The starting design is an antibody Fv modelled against the divalent-cation tolerance protein CutA from a Marinimicrobia bacterium. Its heavy chain (HC) lies against two helices and neighbouring loops and reaches onto the strands, which the light chain (LC) also meets.

Target: MTIVSYILLQSTTDSLSIAKNLSKKLVDKKLSPCVHIIHSPNTYYKWEGETISTKEYIILIKTNNLNKEKIISLLNKEHNYNNPEILSRSFTIESKDYIKWFDKELNE

Starting design: VH: QVKLQQSGAEFVKAGASVKLSCKTSGYNFTKQQMHWVKQSPGQGLEWIGEIIVVQDLTNYNQKFKGKATLTVDKSSSTAYMHLNSLTSEDSAVYYCTSRYRPTYSWGQGTTVTVSS VL: DIELTQSPLSLPVSLGDQASISCTSSQSHLYDDDNTDVHWYLQKPGQSPKLLIYTVSHRASGVPDRFSGSGSGTDFTLKISRVEAADLGIYFCSQQVEDLLTFGGGTKLEIK

Co-folded model of the target and the binder:
């Protein structure tokens, strides 16, 4: 018996080209039925002792627990950062028709 | 820090092609975004394009599509730019520059001189 | 298509003067009201461009504190509080938007 849980993965890059290519690969490989790219025009962090702000793109990846590790592997392999942000959290799908479509678009 | 070493000056005839190289060291080559920039005599800087090494993705300035082709050799940590069908308008100094967030590092430039 | 307009094109100064260089982006992006991918470079005669200021206002390593950058939206400024001989050359701003990199036309800082 396999319990399916839904996972939202999040990563961030400063390259729109990388964000677009990763998103397309994730959907094409049926690792996620839907990926959002969100602009972050002001992302604050420390660099060489100073707080700086840079433009980044947030990649939000909807998936399930069965595909989580494959996605993490792909992100690590194809990300332009040496130490990329890769965050996960669980979520609940509230619509039966959306669950049916969601599950259909994923690998088993 | 990334260090970039460009190939030597090129003296070529109009109509020929040239392949410029840019060897990098200091950081992981695959994580770099390698840009190429043209500087004509007495002029400003023109962006030619970039290659995003980790995904082998290229983005070109529309003006240079068909003129320039960007490639890399990951095993030698070297970026290349091929310029075809050279004219006197292509005589310039060409720079490679590496974006390794949030900064850029620049090569020393390669002078290309096109003769009739 | 993105243009980056620098002014002035030539800036004659005496040593010790303050200097100010302007960079204006033609980009009117609805969702990018604080543009942080603006950088400043100094190119000395016979040399490649060297990074001076990154992300609008942060000095690159080894850059003296007499250099400062500021700006937001489409308007950015580089200031030099007291010009020295080592500061002479051509200054360029750059901006990256939607994977396109654009350079300003340059400002030549030179002795009167």

The structures are computed, so every binding effect here is a prediction rather than a measurement. Numbering is sequential along each chain, not by an antibody scheme. Binder residues are marked HC or LC; unmarked ones are the target's. Each variant is compared with the reference, the best design so far.

## Variant 1

Q: Arginine goes in place of HC Ile52, which rests on Ile18, and histidine in place of LC Tyr31, which rests on His39. Better binder, worse, or equivalent?

A: Worse, as predicted, with no reliable pose. A long, charged side chain may suit nonpolar Ile18 poorly, though either edit could be responsible.

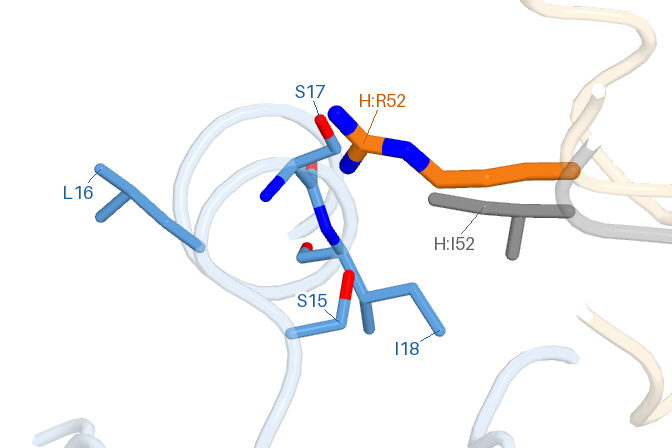
Arginine in place of HC Ile52, overlaid on the earlier pose near Ser17 and Ile18, with the old side chain gray, the new orange and target residues blue. Each close-up shows one of several predicted models, with close polar atoms joined by dashes; only those that persist from model to model count as bonds in the text.

## Variant 2

Q: HC Arg101 touches Asp14 and Tyr81, hydrogen-bonds to Tyr45 and salt-bridges Glu56; LC Asp37 salt-bridges Lys55. What is the effect of asparagine and glutamine, respectively, in their place?

A: Negative, by prediction. The pose is uncertain, but neutral amides cannot preserve either charge pair.

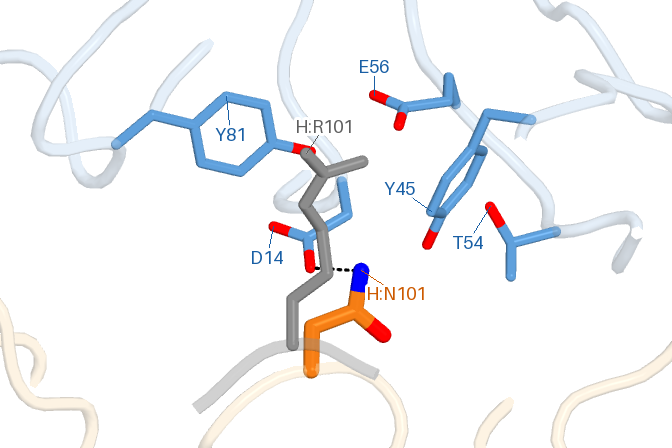
Asparagine in place of HC Arg101, with Tyr45, Glu56 and Tyr81.

## Variant 3

Q: Gain, loss or neutral: alanine in place of HC Lys31 (contacting His79 to Asn82), tryptophan in place of HC Val54 (against Glu78 to Asn80), and histidine in place of LC Asp99 (bonded to Leu16 and Ser17)?

A: A predicted loss, with no dependable pose. Lost hydrogen bonds or crowding by tryptophan could explain it.

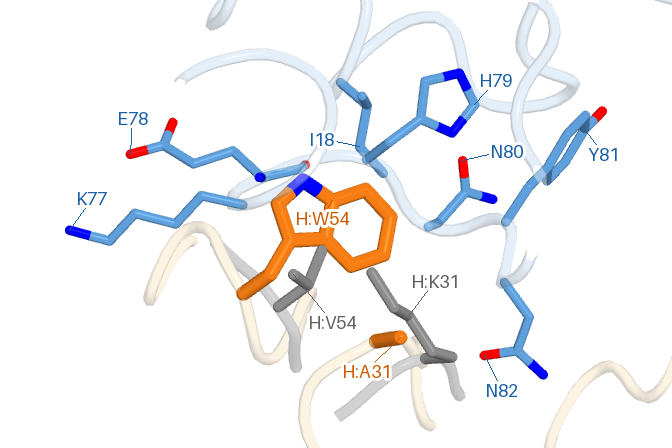
Alanine in place of HC Lys31 and tryptophan in place of HC Val54, overlaid on the earlier pose beside Glu78 to Asn82.

## Variant 4

Q: How does complex formation respond to arginine in place of HC Lys31 (bonded to the His79 backbone), histidine in place of HC Pro102 (against Trp47 and Ile52), and serine in place of LC Asn35 (no lasting contact)?

A: It is predicted to be strongly favoured, and this becomes the reference. HC Arg31 bonds to the backbones of both Asn76 and His79. HC His102 keeps proline's packing, adds Thr54 and hydrogen-bonds to Tyr45. LC Ser35 stays clear. The added bonds plausibly help, though no edit is isolated.

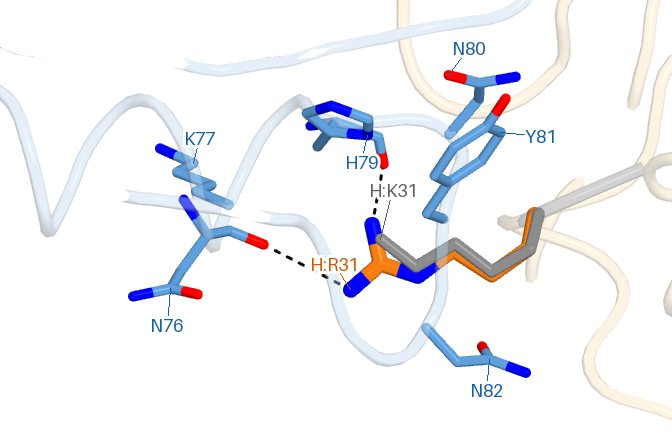
Arginine in place of HC Lys31, with Asn76, His79 and Asn80.

## Variant 5

Q: Might binding be poorer with isoleucine in place of HC Arg101 (engaging Tyr45, Trp47, Glu56 and Tyr81) and tyrosine in place of LC Glu98 (against Leu16)?

A: Yes, much poorer binding is expected. Isoleucine still meets Trp47 and Tyr81 but loses the hydrogen bond and salt bridge, while tyrosine only grazes the target. Packing alone seems insufficient here.

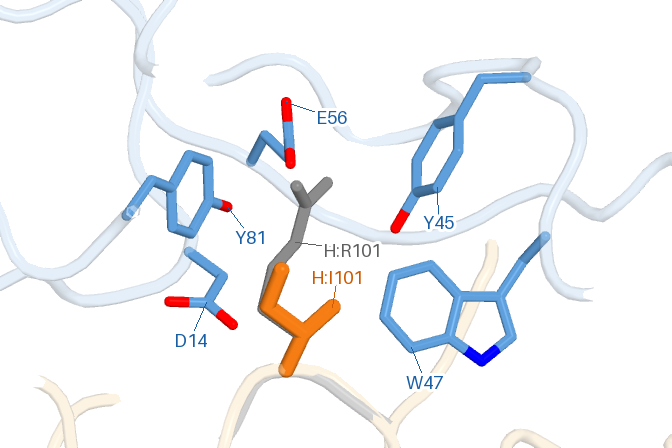
Isoleucine in place of HC Arg101, with Tyr45, Trp47, Glu56 and Tyr81.

## Variant 6

Q: Take lysine in place of LC Asp33 (against His39 and Pro41) and isoleucine in place of LC Asp37 (now just brushing Thr54 and Lys55). Better, worse or equivalent?

A: About equivalent in the prediction. Lysine loses contact and isoleucine remains marginal, suggesting neither aspartate contributes much to this reference.

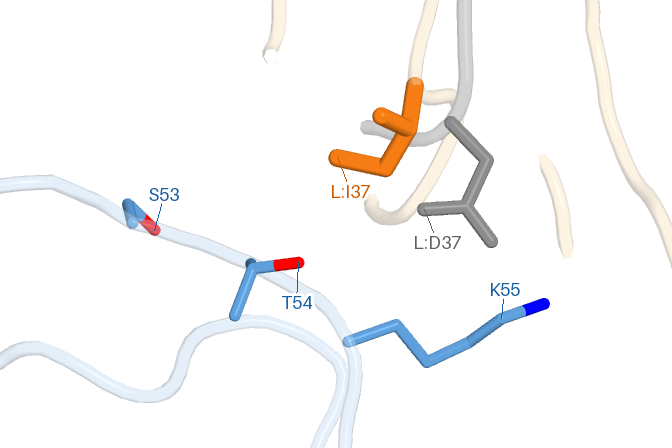
Isoleucine in place of LC Asp37, with Thr54 and Lys55.

## Variant 7

Q: What is the effect of isoleucine in place of LC Asp33 (against His39 and Pro41) and lysine in place of LC Thr36 (currently without stable contact)?

A: Neutral, as modelled. Isoleucine additionally reaches Lys55 and Tyr57, and lysine touches Pro41 and bonds to Asn42. HC Arg99 loses its salt bridge to Asp14, perhaps cancelling the benefit.

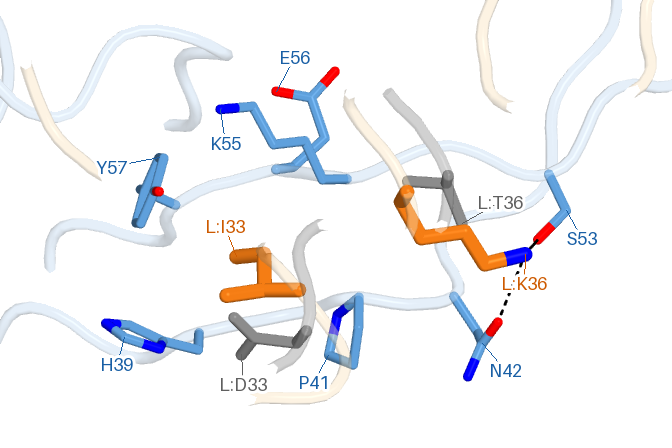
Isoleucine in place of LC Asp33 and lysine in place of LC Thr36, with His39, Pro41, Asn42 and Tyr57.

## Variant 8

Q: This variant has phenylalanine in place of HC His102 (engaging Tyr45, Trp47, Ile52 and Thr54), serine in place of HC Asp56 and glutamate in place of LC Asp34 (both off the target). Gain, loss or neutral?

A: Predicted neutral. Phenylalanine packs against the same residues without the hydrogen bond, so a ring may be what matters. Serine stays clear; glutamate meets Pro41 and salt-bridges Lys55.

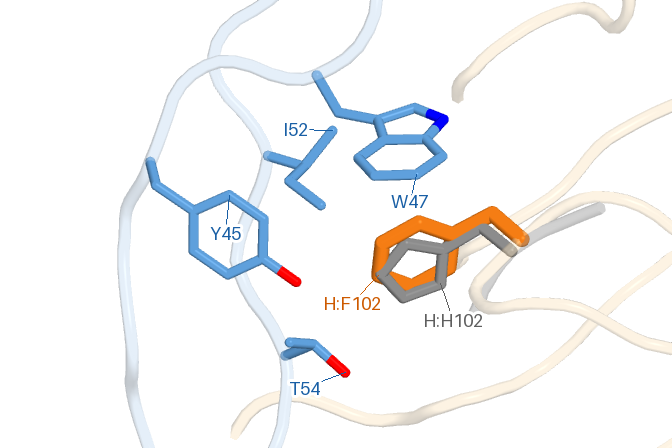
Phenylalanine in place of HC His102, with Tyr45, Trp47, Ile52 and Thr54.

## Variant 9

Q: What happens to complex formation with asparagine in place of LC Asp33 (against His39 and Pro41) and arginine in place of LC Gln96 (grazing Lys55)?

A: It is predicted to be favoured, making this the reference. Asparagine loses contact, but arginine bonds to the Asp14 backbone, LC Asp32 pairs with Lys55, and HC Tyr100 reaches Trp47. Arginine's reach, and its charge near an acidic residue, may help.

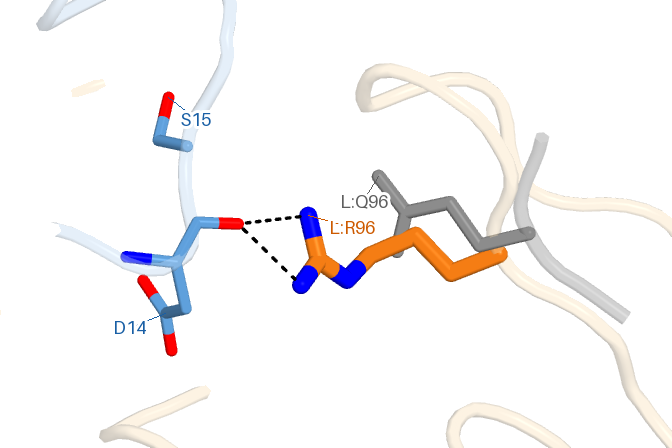
Arginine in place of LC Gln96, with Asp14 and Ser15.

## Variant 10

Q: Consider methionine in place of HC Tyr100 (contacting Trp47, Tyr81 and Asn82), tyrosine in place of LC Asp32 (paired with Lys55), and glutamate in place of LC Asp99 (bonded to Ser15, Leu16 and Ser17). Might binding weaken?

A: Yes, poorer binding is expected. Methionine only skims Asn82, and tyrosine shifts to His39 as other LC aspartates take over Lys55. Glutamate keeps the Leu16 backbone bond but loses the serines' bonds, perhaps being too long for this helix tip.

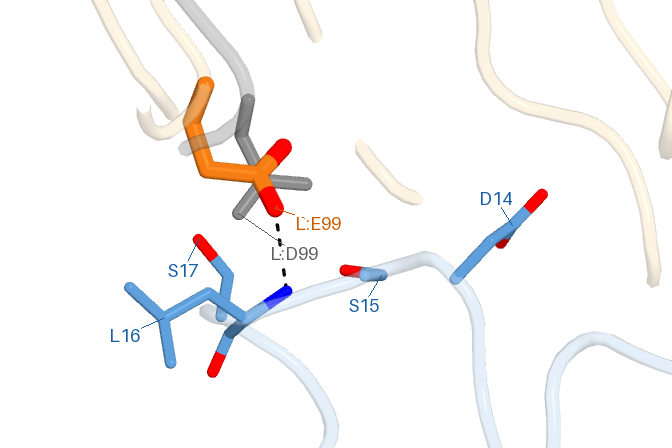
Glutamate in place of LC Asp99, with Ser15, Leu16 and Ser17.

## Variant 11

Q: Better, worse or equivalent: phenylalanine in place of HC Arg101 (bonded to Tyr45 and Glu56), threonine in place of HC His102 (bonded to Tyr45), and arginine in place of LC Asp99 (bonded to Ser15 through Ser17)?

A: A far worse predicted binder, with no trustworthy pose. Disturbing both the aromatic patch and the helix tip probably removes too much.

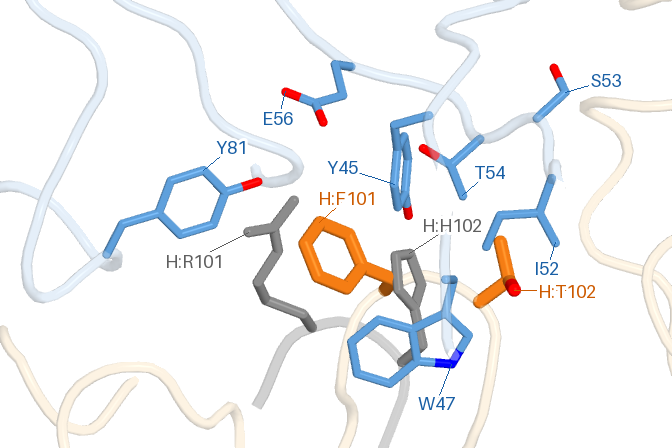
Phenylalanine in place of HC Arg101 and threonine in place of HC His102, with Tyr45, Trp47 and Glu56.

## Variant 12

Q: What is the effect of glutamine in place of HC Leu57 (against Ser17 and Asn21), threonine in place of HC Asn59 (bonded to Ser17), glutamine in place of LC Thr36 (against Ser53), and isoleucine in place of LC Glu98 (against Leu16)?

A: Strongly negative, by prediction. HC Gln57 trades packing for a bond to Asn21, HC Thr59 hardly reaches Ser17, LC Gln36 loses contact, and LC Ile98 stays on Leu16. A looser hold around Ser17 is one possible cause.

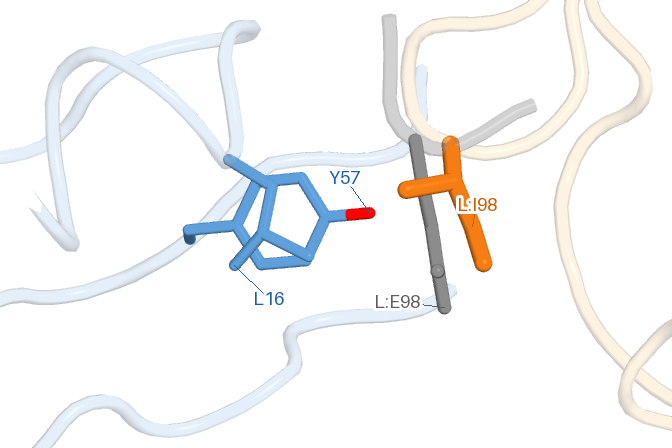
Isoleucine in place of LC Glu98, with Leu16 and Tyr57.

## Variant 13

Q: Gain, loss or neutral: phenylalanine in place of HC Asn28 (brushing Asn82), histidine in place of HC Arg99 (paired with Asp14), and asparagine in place of HC Arg101 (paired with Glu56)?

A: A large predicted loss. The pose is unresolved, but removing the positive charges facing these acids is a likely cause.

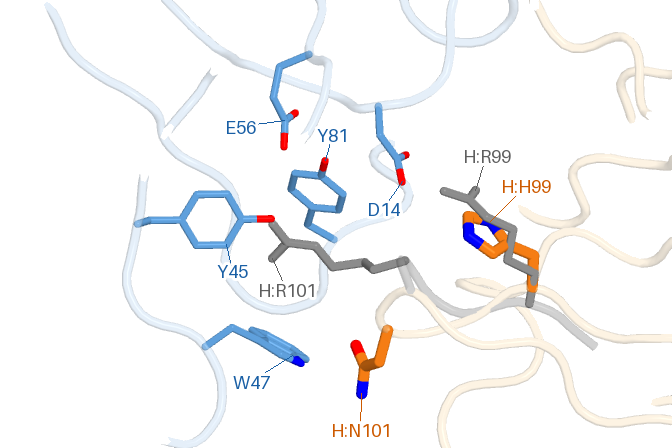
Asparagine in place of HC Arg101 and histidine in place of HC Arg99, with Asp14, Tyr45 and Glu56.

## Variant 14

Q: How does complex formation fare with aspartate in place of HC Tyr100 (contacting Trp47, Tyr81 and Asn82) and glutamate in place of both LC Asp32 (paired with Lys55) and LC Asp34 (grazing Asn42)?

A: It is predicted to be essentially unaffected. HC Asp100 scarcely touches Asn82, and the Lys55 salt bridge passes to LC Glu34. HC Arg101 also pairs with Asp14, and LC Ser35 gains backbone bonds. Either the tyrosine is dispensable or these additions compensate.

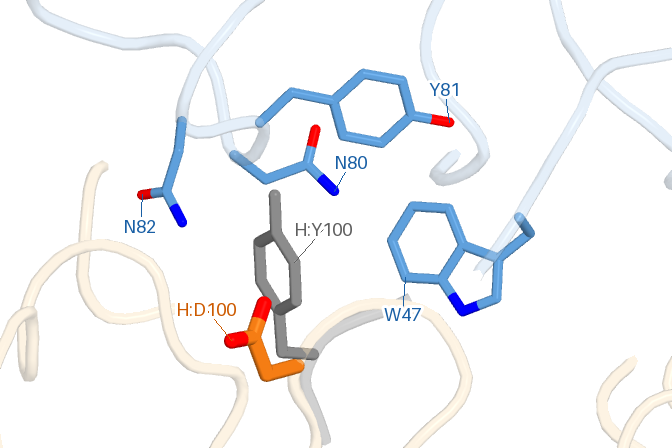
Aspartate in place of HC Tyr100, with Trp47, Tyr81 and Asn82.

## Variant 15

Q: Might binding be poorer with aspartate in place of HC Asn59 (bonded to Ser17), lysine in place of HC Arg101 (bonded to Tyr45 and Glu56), and tyrosine in place of LC Glu98 (against Leu16)?

A: Yes, far poorer binding is expected. Aspartate loses Ser17, while tyrosine meets Leu16 and Tyr57. Lysine rests on Trp47 and Tyr81 but misses Tyr45 and Glu56, suggesting arginine's broad, flat tip matters beyond its charge.

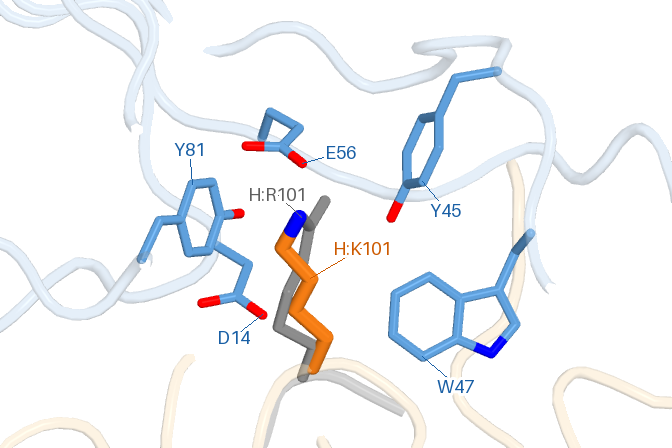
Lysine in place of HC Arg101, with Tyr45, Trp47, Glu56 and Tyr81.

## Variant 16

Q: Take isoleucine in place of both HC Thr30 (off the target) and HC Leu57 (against Ser17 and Asn21), with glutamate in place of both LC Asp32 (paired with Lys55) and LC Asp34 (grazing Asn42). Better, worse or equivalent?

A: A better predicted binder, and the new reference. HC Ile57 adds packing on Ile18, and LC Glu34 meets Pro41 and takes over Lys55. HC Ile30 and LC Glu32 stay clear. Closer helix packing may help, as may the glutamates, whose benefit could have been masked in variant 14.

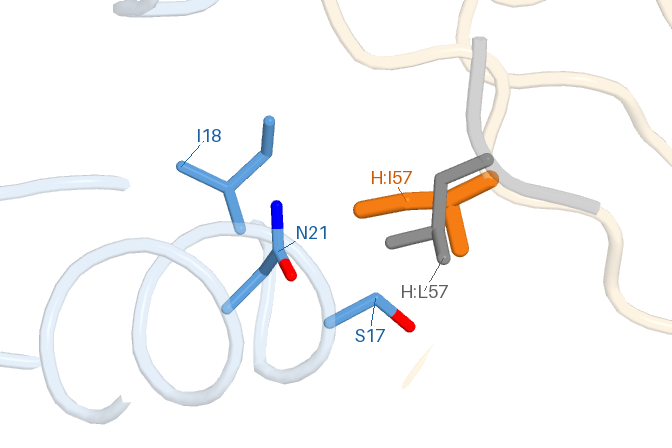
Isoleucine in place of HC Leu57, with Ser17, Ile18 and Asn21.

## Variant 17

Q: What is the effect of arginine in place of HC Gln32 (off the target), serine in place of HC Thr103 (skimming Trp47 and Glu48), and phenylalanine in place of LC Leu30 (skimming His39)?

A: Neutral, in the prediction. None of the new residues holds a contact, consistent with peripheral positions.

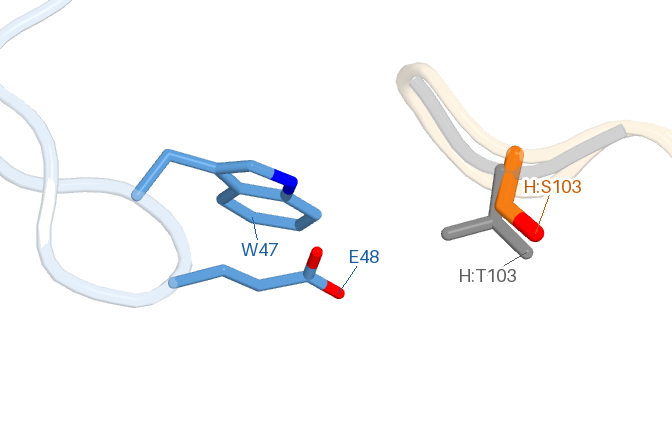
Serine in place of HC Thr103, with Trp47 and Glu48.

## What this target favours

Variant 16, which carries forward the edits of variants 4 and 9, is the best design. Its interface is confidently modelled, and it is predicted to bind far better than the start.

Final design: VH: QVKLQQSGAEFVKAGASVKLSCKTSGYNFIRQQMHWVKQSPGQGLEWIGEIIVVQDITNYNQKFKGKATLTVDKSSSTAYMHLNSLTSEDSAVYYCTSRYRHTYSWGQGTTVTVSS VL: DIELTQSPLSLPVSLGDQASISCTSSQSHLYENESTDVHWYLQKPGQSPKLLIYTVSHRASGVPDRFSGSGSGTDFTLKISRVEAADLGIYFCSQRVEDLLTFGGGTKLEIK

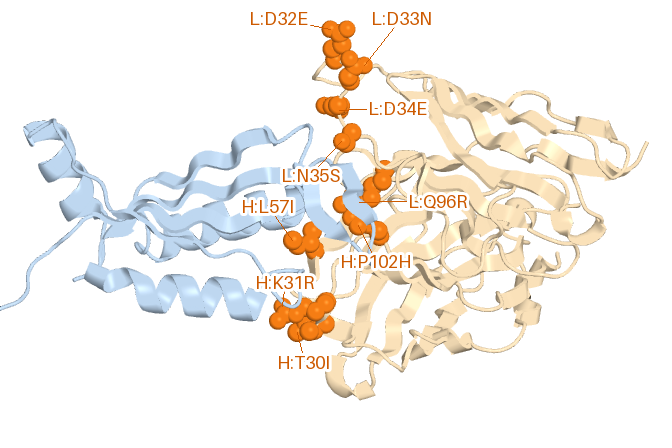
The final complex, with the target pale blue, the binder pale orange and side chains that differ from the start as orange spheres.

Because edits came in groups, single-position preferences are inferences. The predictions most consistently favour HC Arg101, which lies against Tyr45, Trp47 and Tyr81 while pairing with Glu56, with a ring beside it at HC 102. They favour arginines at HC 31 and LC 96 for bonding to target backbone, and at HC 99 opposite Asp14.

Around Ser17 and Ile18, they favour branched nonpolar side chains at HC 52 and 57, with short hydrogen-bonding ones at HC Asn59 and LC Asp99. An acidic residue in the first LC loop suits Lys55, though much of that loop tolerates change.

Avoid replacing HC Arg101, even with lysine, and be wary of changing HC Asn59, LC Glu98 or LC Asp99: every variant that altered any of them is predicted to bind worse.